# Changing a minibinder against a DUF3788 domain-containing protein

The binder covers a surface of strands and loops on its target, a DUF3788 domain-containing protein. Aromatic side chains there offer nonpolar packing, while lysines, arginines and a few acidic residues supply charge.

Target sequence: MSYERLLNKEQKPGEEQIVKTIGENAPLWLDMRTFIEAHYDFVPEVVFFTKKYGWTIRYRKSGKTLVYLFPEAGAFSILLVLGRKEAEKAEEIKSQLNSKVRSVFENTEQLHDGRWLWIRVLSKSDVESVKLLLQSKRKSIKV

Starting minibinder, 80 residues: KKLKYIDNFNEEFFNSHDFFDEGLLDKFADKDYSTPENIEKQLKELIEYMRKYYKKNGYILSDKVLRKLAKKFIDRLLNH

A model of the two together, with the target as the first chain:
Amino acid sequence: MSYERLLNKEQKPGEEQIVKTIGENAPLWLDMRTFIEAHYDFVPEVVFFTKKYGWTIRYRKSGKTLVYLFPEAGAFSILLVLGRKEAEKAEEIKSQLNSKVRSVFENTEQLHDGRWLWIRVLSKSDVESVKLLLQSKRKSIKV
Amino acid sequence: KKLKYIDNFNEEFFNSHDFFDEGLLDKFADKDYSTPENIEKQLKELIEYMRKYYKKNGYILSDKVLRKLAKKFIDRLLNH
């Protein structure tokens, strides 16, 4: 299965196109978007990264980015960048992450410009693990 | 006002300090990396950005160190 990104800078995707691209896993995408927007006051923006990454939904507030969501054929990926203090908080809850997401966290090097966690979301368990990591980066605001 | 000069890349030093600039990715992910010439252009811009950033944090990094830091960032950005 190929998880092709939306790579055409000249064709900014709308939500309907994004959902159609993700296909059967669109409920996971909507679950993630709904959680972020209900628990955080970061604003989603549709932006184009490099031709390597394609179009993303970036959740940003006051010059700080919470998370990037990248639509893909059949799935979506997230990029969550943890500074050292945020990674220390994630360390405290890593036993609650599923094995896939925990492995990404533990095997990604903490560098001076962050620990870059790339996670392709393919299951509800992946969604729940990413929710925990988001809360390690930024404390949620209750709904 | 004392600035510390760093003329050797020391991965342990850079990884042991909190030099995290959360805005760095936003500034450089939306750049043109389609050719070797454009990659070199972005590398030069990143070097100057990092020079200013580290100077604000009390460090003067040699051009050799800055280029290595900037190249590691771009390599990580492009080779995911």
């Amino acid at each position: 299965m190929s998880y092709e990104r939306l790579l055409n800078k000249e064709q900014k995707p709308g939500e309907e196109q994004i959902v159609k691209t993700i296909g059967e896993n669109a409920p996971l995408w909507l679950d993630m978007r709904t959680f972020i927007e209900a628990h955080y006051d970061f604003v989603p923006e549709v932006v184009f990264f490099t031709k390597k990454y394609g179009w993303t939904i970036r959740y940003r507030k006051s010059g700080k980015t919470l998370v990037y969501l990248f639509p893909e054929a059949g799935a979506f990926s997230i990029l969550l960048v943890l500074g050292r203090k945020e990674a220390e908080k994630a360390e405290e809850i890593k036993s609650q992450l599923n094995s896939k997401v925990r492995s990404v966290f533990e095997n990604t090097e903490q560098l001076h410009d962050g620990r870059w966690l790339w996670i392709r979301v393919l299951s509800k368990s992946d969604v729940e693990s990413v929710k925990l990591l988001l809360q390690s980066k930024r404390k949620s605001i209750k709904v | 006002k004392k600035l510390k000069y760093i003329d050797n890349f020391n991965e342990e030093f850079f990884n042991s300090h909190d030099f995290f600039d959360e805005g760095l990715l936003d500034k450089f992910a939306d750049k043109d990396y389609s050719t070797p010439e454009n990659i070199e252009k972005q590398l030069k811009e990143l070097i100057e950005y990092m020079r200013k950033y580290y100077k604000k944090n009390g460090y003067i990094l040699s051009d050799k160190v800055l280029r290595k830091l900037a190249k590691k960032f771009i390599d990580r950005l492009l080779n995911h």

All structures and outcomes here are predictions from a model, untested by experiment. Each candidate makes a change to the running best, initially the starting design.

## Candidate 1: H80F

One would expect H80F to bind about as tightly as the starting design. The binder's terminal histidine rests against target Y53 and W118. Phenylalanine also reaches target W116, and a backbone hydrogen bond moves from target K52 to Y53. The rearrangement brings no clear benefit, so histidine stays.

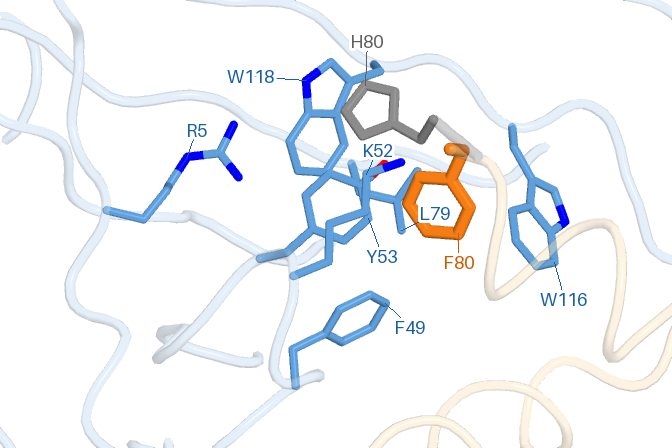
H80F near target K52, Y53, W116 and W118, with the old side chain gray, the new one orange and target residues blue. Throughout, dashed lines are the polar contacts of just the one model drawn; the description keeps to bonds found in a majority of the models.

## Candidate 2: M50K

With M50K, predicted binding improves on the running best. Methionine, in the binder's third helix, has no lasting contact with the target, whereas lysine forms a salt bridge with target D113. Binder R76 gives up its own bridge to that aspartate, and binder L24 settles against it. Lysine may be the better-placed partner for the charge. M50K is carried forward.

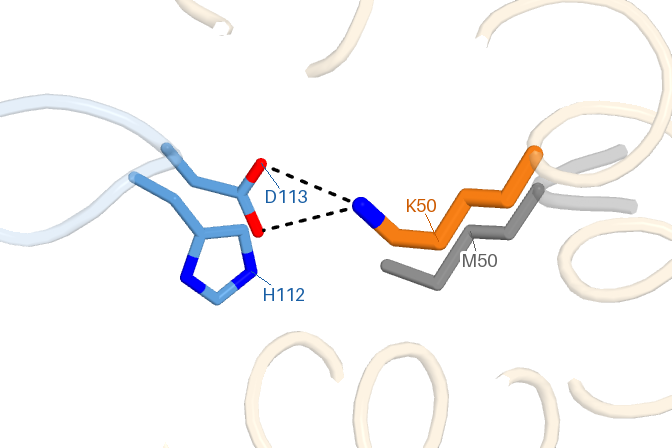
M50K beside target H112 and D113.

## Candidate 3: F20Y

F20Y is classed as neutral for predicted affinity. Either ring in this binder loop lies against target V81, G83, D113 and G114. The added hydroxyl finds no hydrogen-bond partner on the target, and phenylalanine stays.

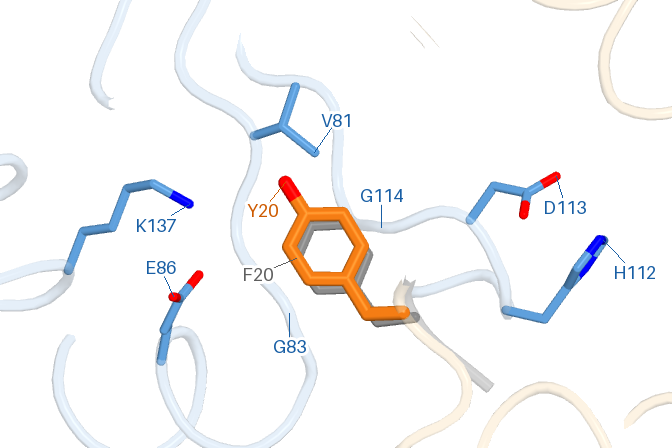
F20Y with target V81, G83, D113 and G114.

## Candidate 4: L24V

Set against the running best, L24V is modelled as an equivalent binder. Leucine in the binder's second helix leans on target D113, which the shorter valine only grazes. Binder D26 meanwhile gains packing against target R60. The leucine contact seems either minor or compensated, and the change is not kept.

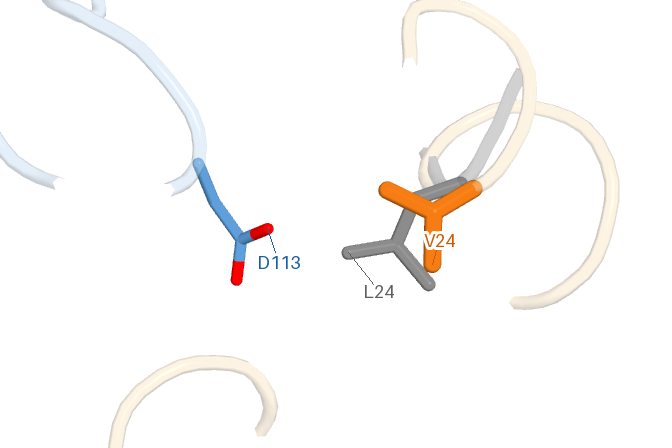
L24V next to target D113.

## Candidate 5: A29E

A29E is expected to hold the target about as tightly as the running best. Alanine in this binder loop touches target F49. Glutamate keeps that contact, forms a salt bridge with target R58, and both packs against and hydrogen-bonds to target Y68, while binder H80 loses its packing with target W118. The cost of taking a charge out of water may offset the gains. Alanine stays.

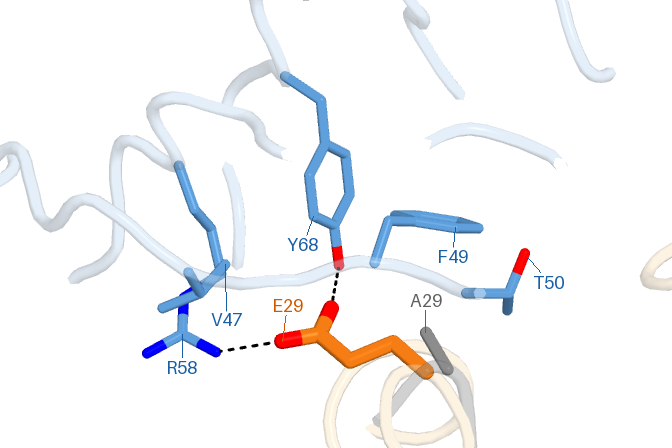
A29E among target F49, R58 and Y68.

## Candidate 6: F14Y

For F14Y, computed binding is essentially unchanged. Both rings, on the binder's first helix, sit against target H112. Binder E11 is no longer near the like charge of target E109, but binder N15 loses contact with target L111. The hydroxyl appears to add little and is not kept.

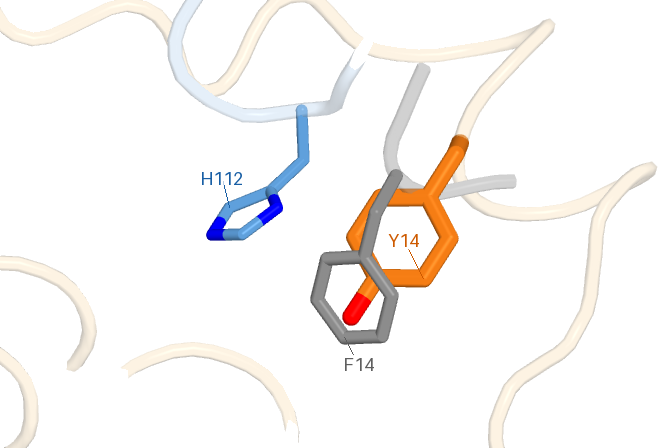
F14Y beside target H112, with the old binder laid onto the new pose.

## Candidate 7: E22R

E22R is predicted to be affinity-reducing. Glutamate in this binder loop forms salt bridges with target K137 and R138, despite lying near the acidic target E86. Arginine still touches target K64 and now pairs with E86, but it loses both original bridges and brings positive charge near K137. The basic residues seem to set this site's preference, so the change is dropped.

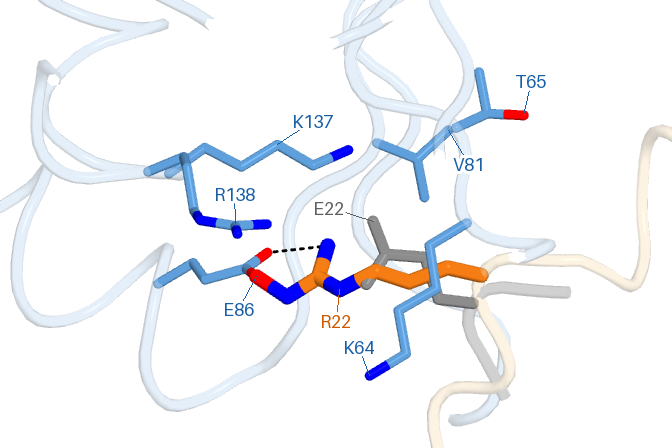
E22R with target K64, E86, K137 and R138.

## Candidate 8: L25F

L25F is a predicted equal of the running best. Leucine in the binder's second helix nestles against target F49, Y68 and W116, and phenylalanine extends to target Y53 and L79 as well. However, binder D26 loses its salt bridge with target R60, which may cancel the extra packing. Leucine stays.

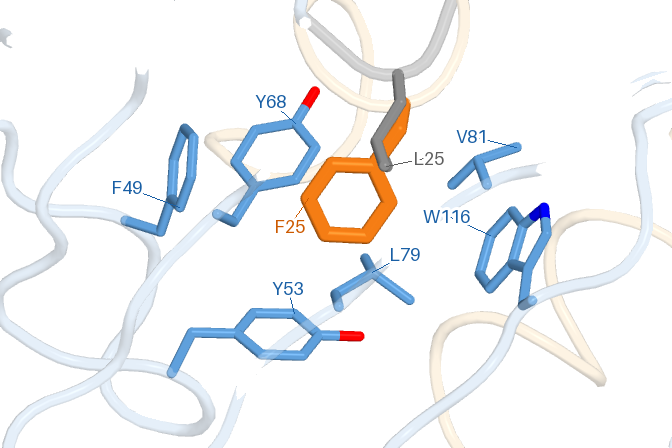
L25F among target F49, Y53, Y68, L79 and W116.

## Candidate 9: A29K

One would expect A29K to bind much as the running best does. Beyond alanine's contact with target F49, lysine reaches target V47 and Y68, and its backbone hydrogen-bonds to that of target T50. It also approaches the like charge of target R58, and binder D26 loses a hydrogen bond to target T65. Neither charge tried here gives a net gain, and alanine remains.

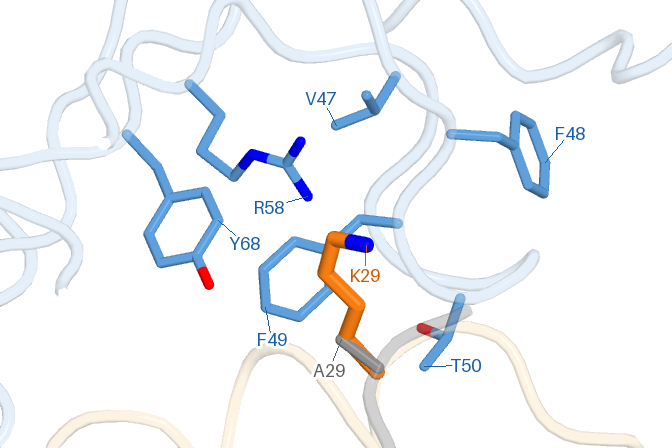
A29K with target V47, F49, T50, R58 and Y68.

## Candidate 10: H80F

With H80F, now made alongside K50 in the binder, predicted binding improves. Histidine lies against target Y53 and W118 and hydrogen-bonds to the latter. Phenylalanine loses that bond but contacts target Y53, L79, W116 and W118, adding a backbone hydrogen bond to Y53 to the one with target K52. Elsewhere, binder L25 loses packing with target F49 and Y68, and binder L77 loses its backbone bond to Y53.

A nonpolar ring plausibly suits this largely aromatic patch. Yet the same change is neutral in candidate 1, so its value seems to depend on context. The L79 contact is new this time, but the contacts do not show how M50K would bring that about. H80F is carried forward.

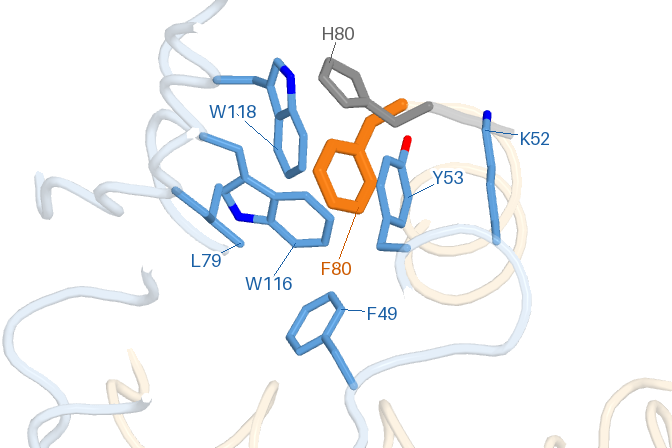
H80F with target K52, Y53, L79, W116 and W118.

## Candidate 11: E22D

E22D is classed as enhancing predicted affinity. Like glutamate, aspartate touches target K64, sits near E86 and bridges to K137 and R138. Nearby, binder D26 exchanges a hydrogen bond to target T65 for a backbone one to target Y68. The shorter acid may hold the same bridges with less flexibility to lose, though such similar contacts leave the cause uncertain. E22D is carried forward.

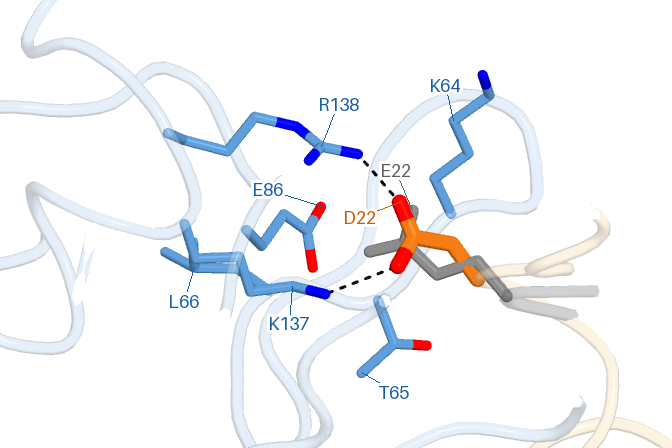
E22D near target K64, E86, K137 and R138.

## Candidate 12: F80V

Set against the running best, F80V is modelled as a weaker binder. Valine only brushes target K52 and Y53, giving up phenylalanine's backbone hydrogen bonds and its packing with target Y53, L79, W116 and W118. Being nonpolar is apparently not enough without the reach of a ring. Phenylalanine stays.

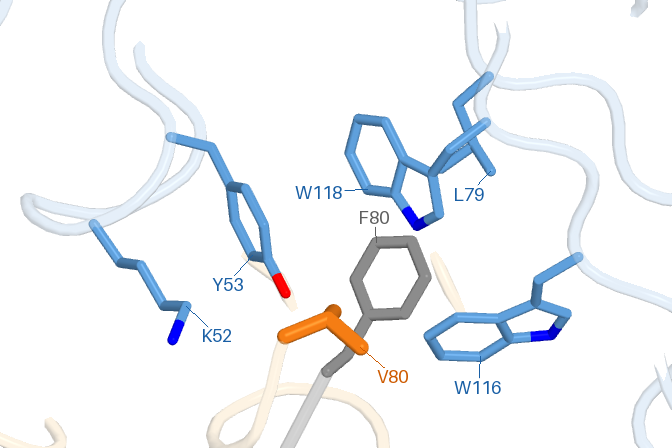
F80V with target K52, Y53, L79, W116 and W118.

## Candidate 13: S34D

S34D is expected to bind about as tightly as the running best. Serine in this binder loop makes no persistent contact with the target, and aspartate just skims target K51. The opposite charges form no salt bridge, which may be why little shifts. Serine stays.

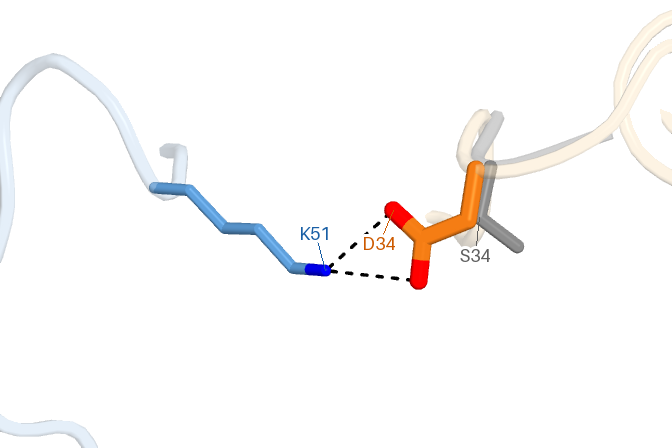
S34D near target K51.

## Candidate 14: A29S

With A29S, predicted binding holds steady. Serine meets target F49 as alanine does, and its hydroxyl adds no hydrogen bond to the target. Alanine is retained at this apparently tolerant loop position.

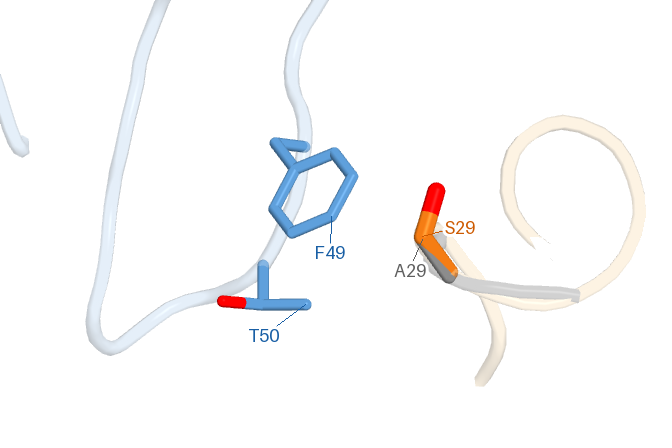
A29S beside target F49 and T50.

## Candidate 15: F14L

F14L is computed to be affinity-neutral. Leucine preserves the packing against target H112 and adds a backbone hydrogen bond to it, while binder D18 loses contact with target K85. This helix position does not seem to require a ring, but with no gain, phenylalanine stays.

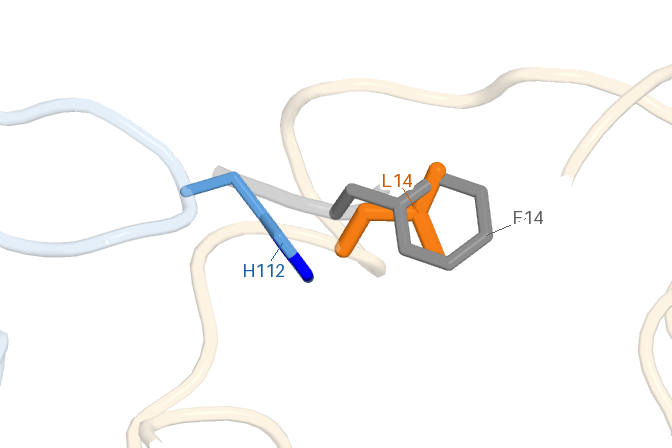
F14L next to target H112.

## Candidate 16: D30E

D30E is a weaker predicted binder than the running best. Aspartate in this binder loop forms a salt bridge with target K9, and its backbone hydrogen-bonds to that of target F49. Glutamate loses both and pairs with target R58 instead. Since the charge is the same, the extra length probably disturbs the loop's fit. Aspartate stays.

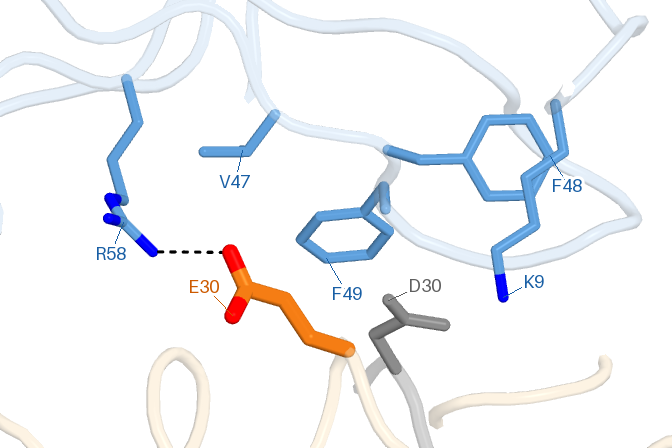
D30E with target K9, F49 and R58.

## The final design: E22D/M50K/H80F

The best design overall is candidate 11, which carries E22D/M50K/H80F and is predicted to bind far better than the starting design.

Final sequence: KKLKYIDNFNEEFFNSHDFFDDGLLDKFADKDYSTPENIEKQLKELIEYKRKYYKKNGYILSDKVLRKLAKKFIDRLLNF

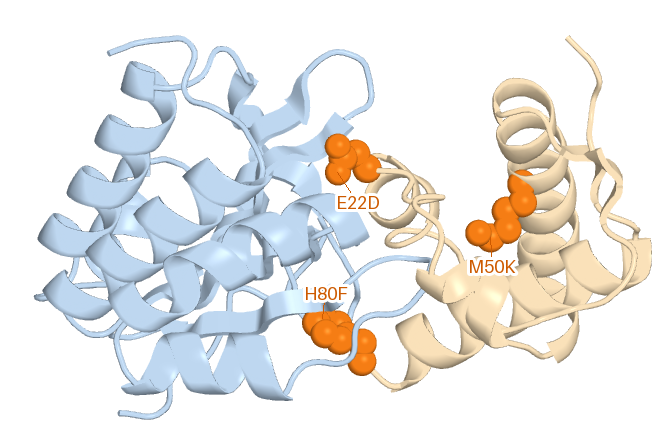
The whole final complex, with the target pale blue, the binder pale orange and the E22D/M50K/H80F side chains as orange spheres.

## What this target wants from a binder

The predictions favor a large nonpolar ring at binder position 80, against target Y53, L79, W116 and W118, although its advantage appears only with M50K present. Binder L25, F73 and R76 also gather around W116, and binder F20 covers target V81 to G83, D113 and G114.

They also favor well-placed charges on the binder: lysine at 50 for target D113, aspartate at 22 for target K137 and R138, and aspartate at 30 for target K9. Binder D26, never varied, bridges to target R58 and R60.

Binder positions 14, 20, 24, 25, 29 and 34 accept the changes tried without predicted gain, even where contacts are added. The predictions argue against a positive charge at 22, a small side chain such as valine at 80, and the longer acid at 30.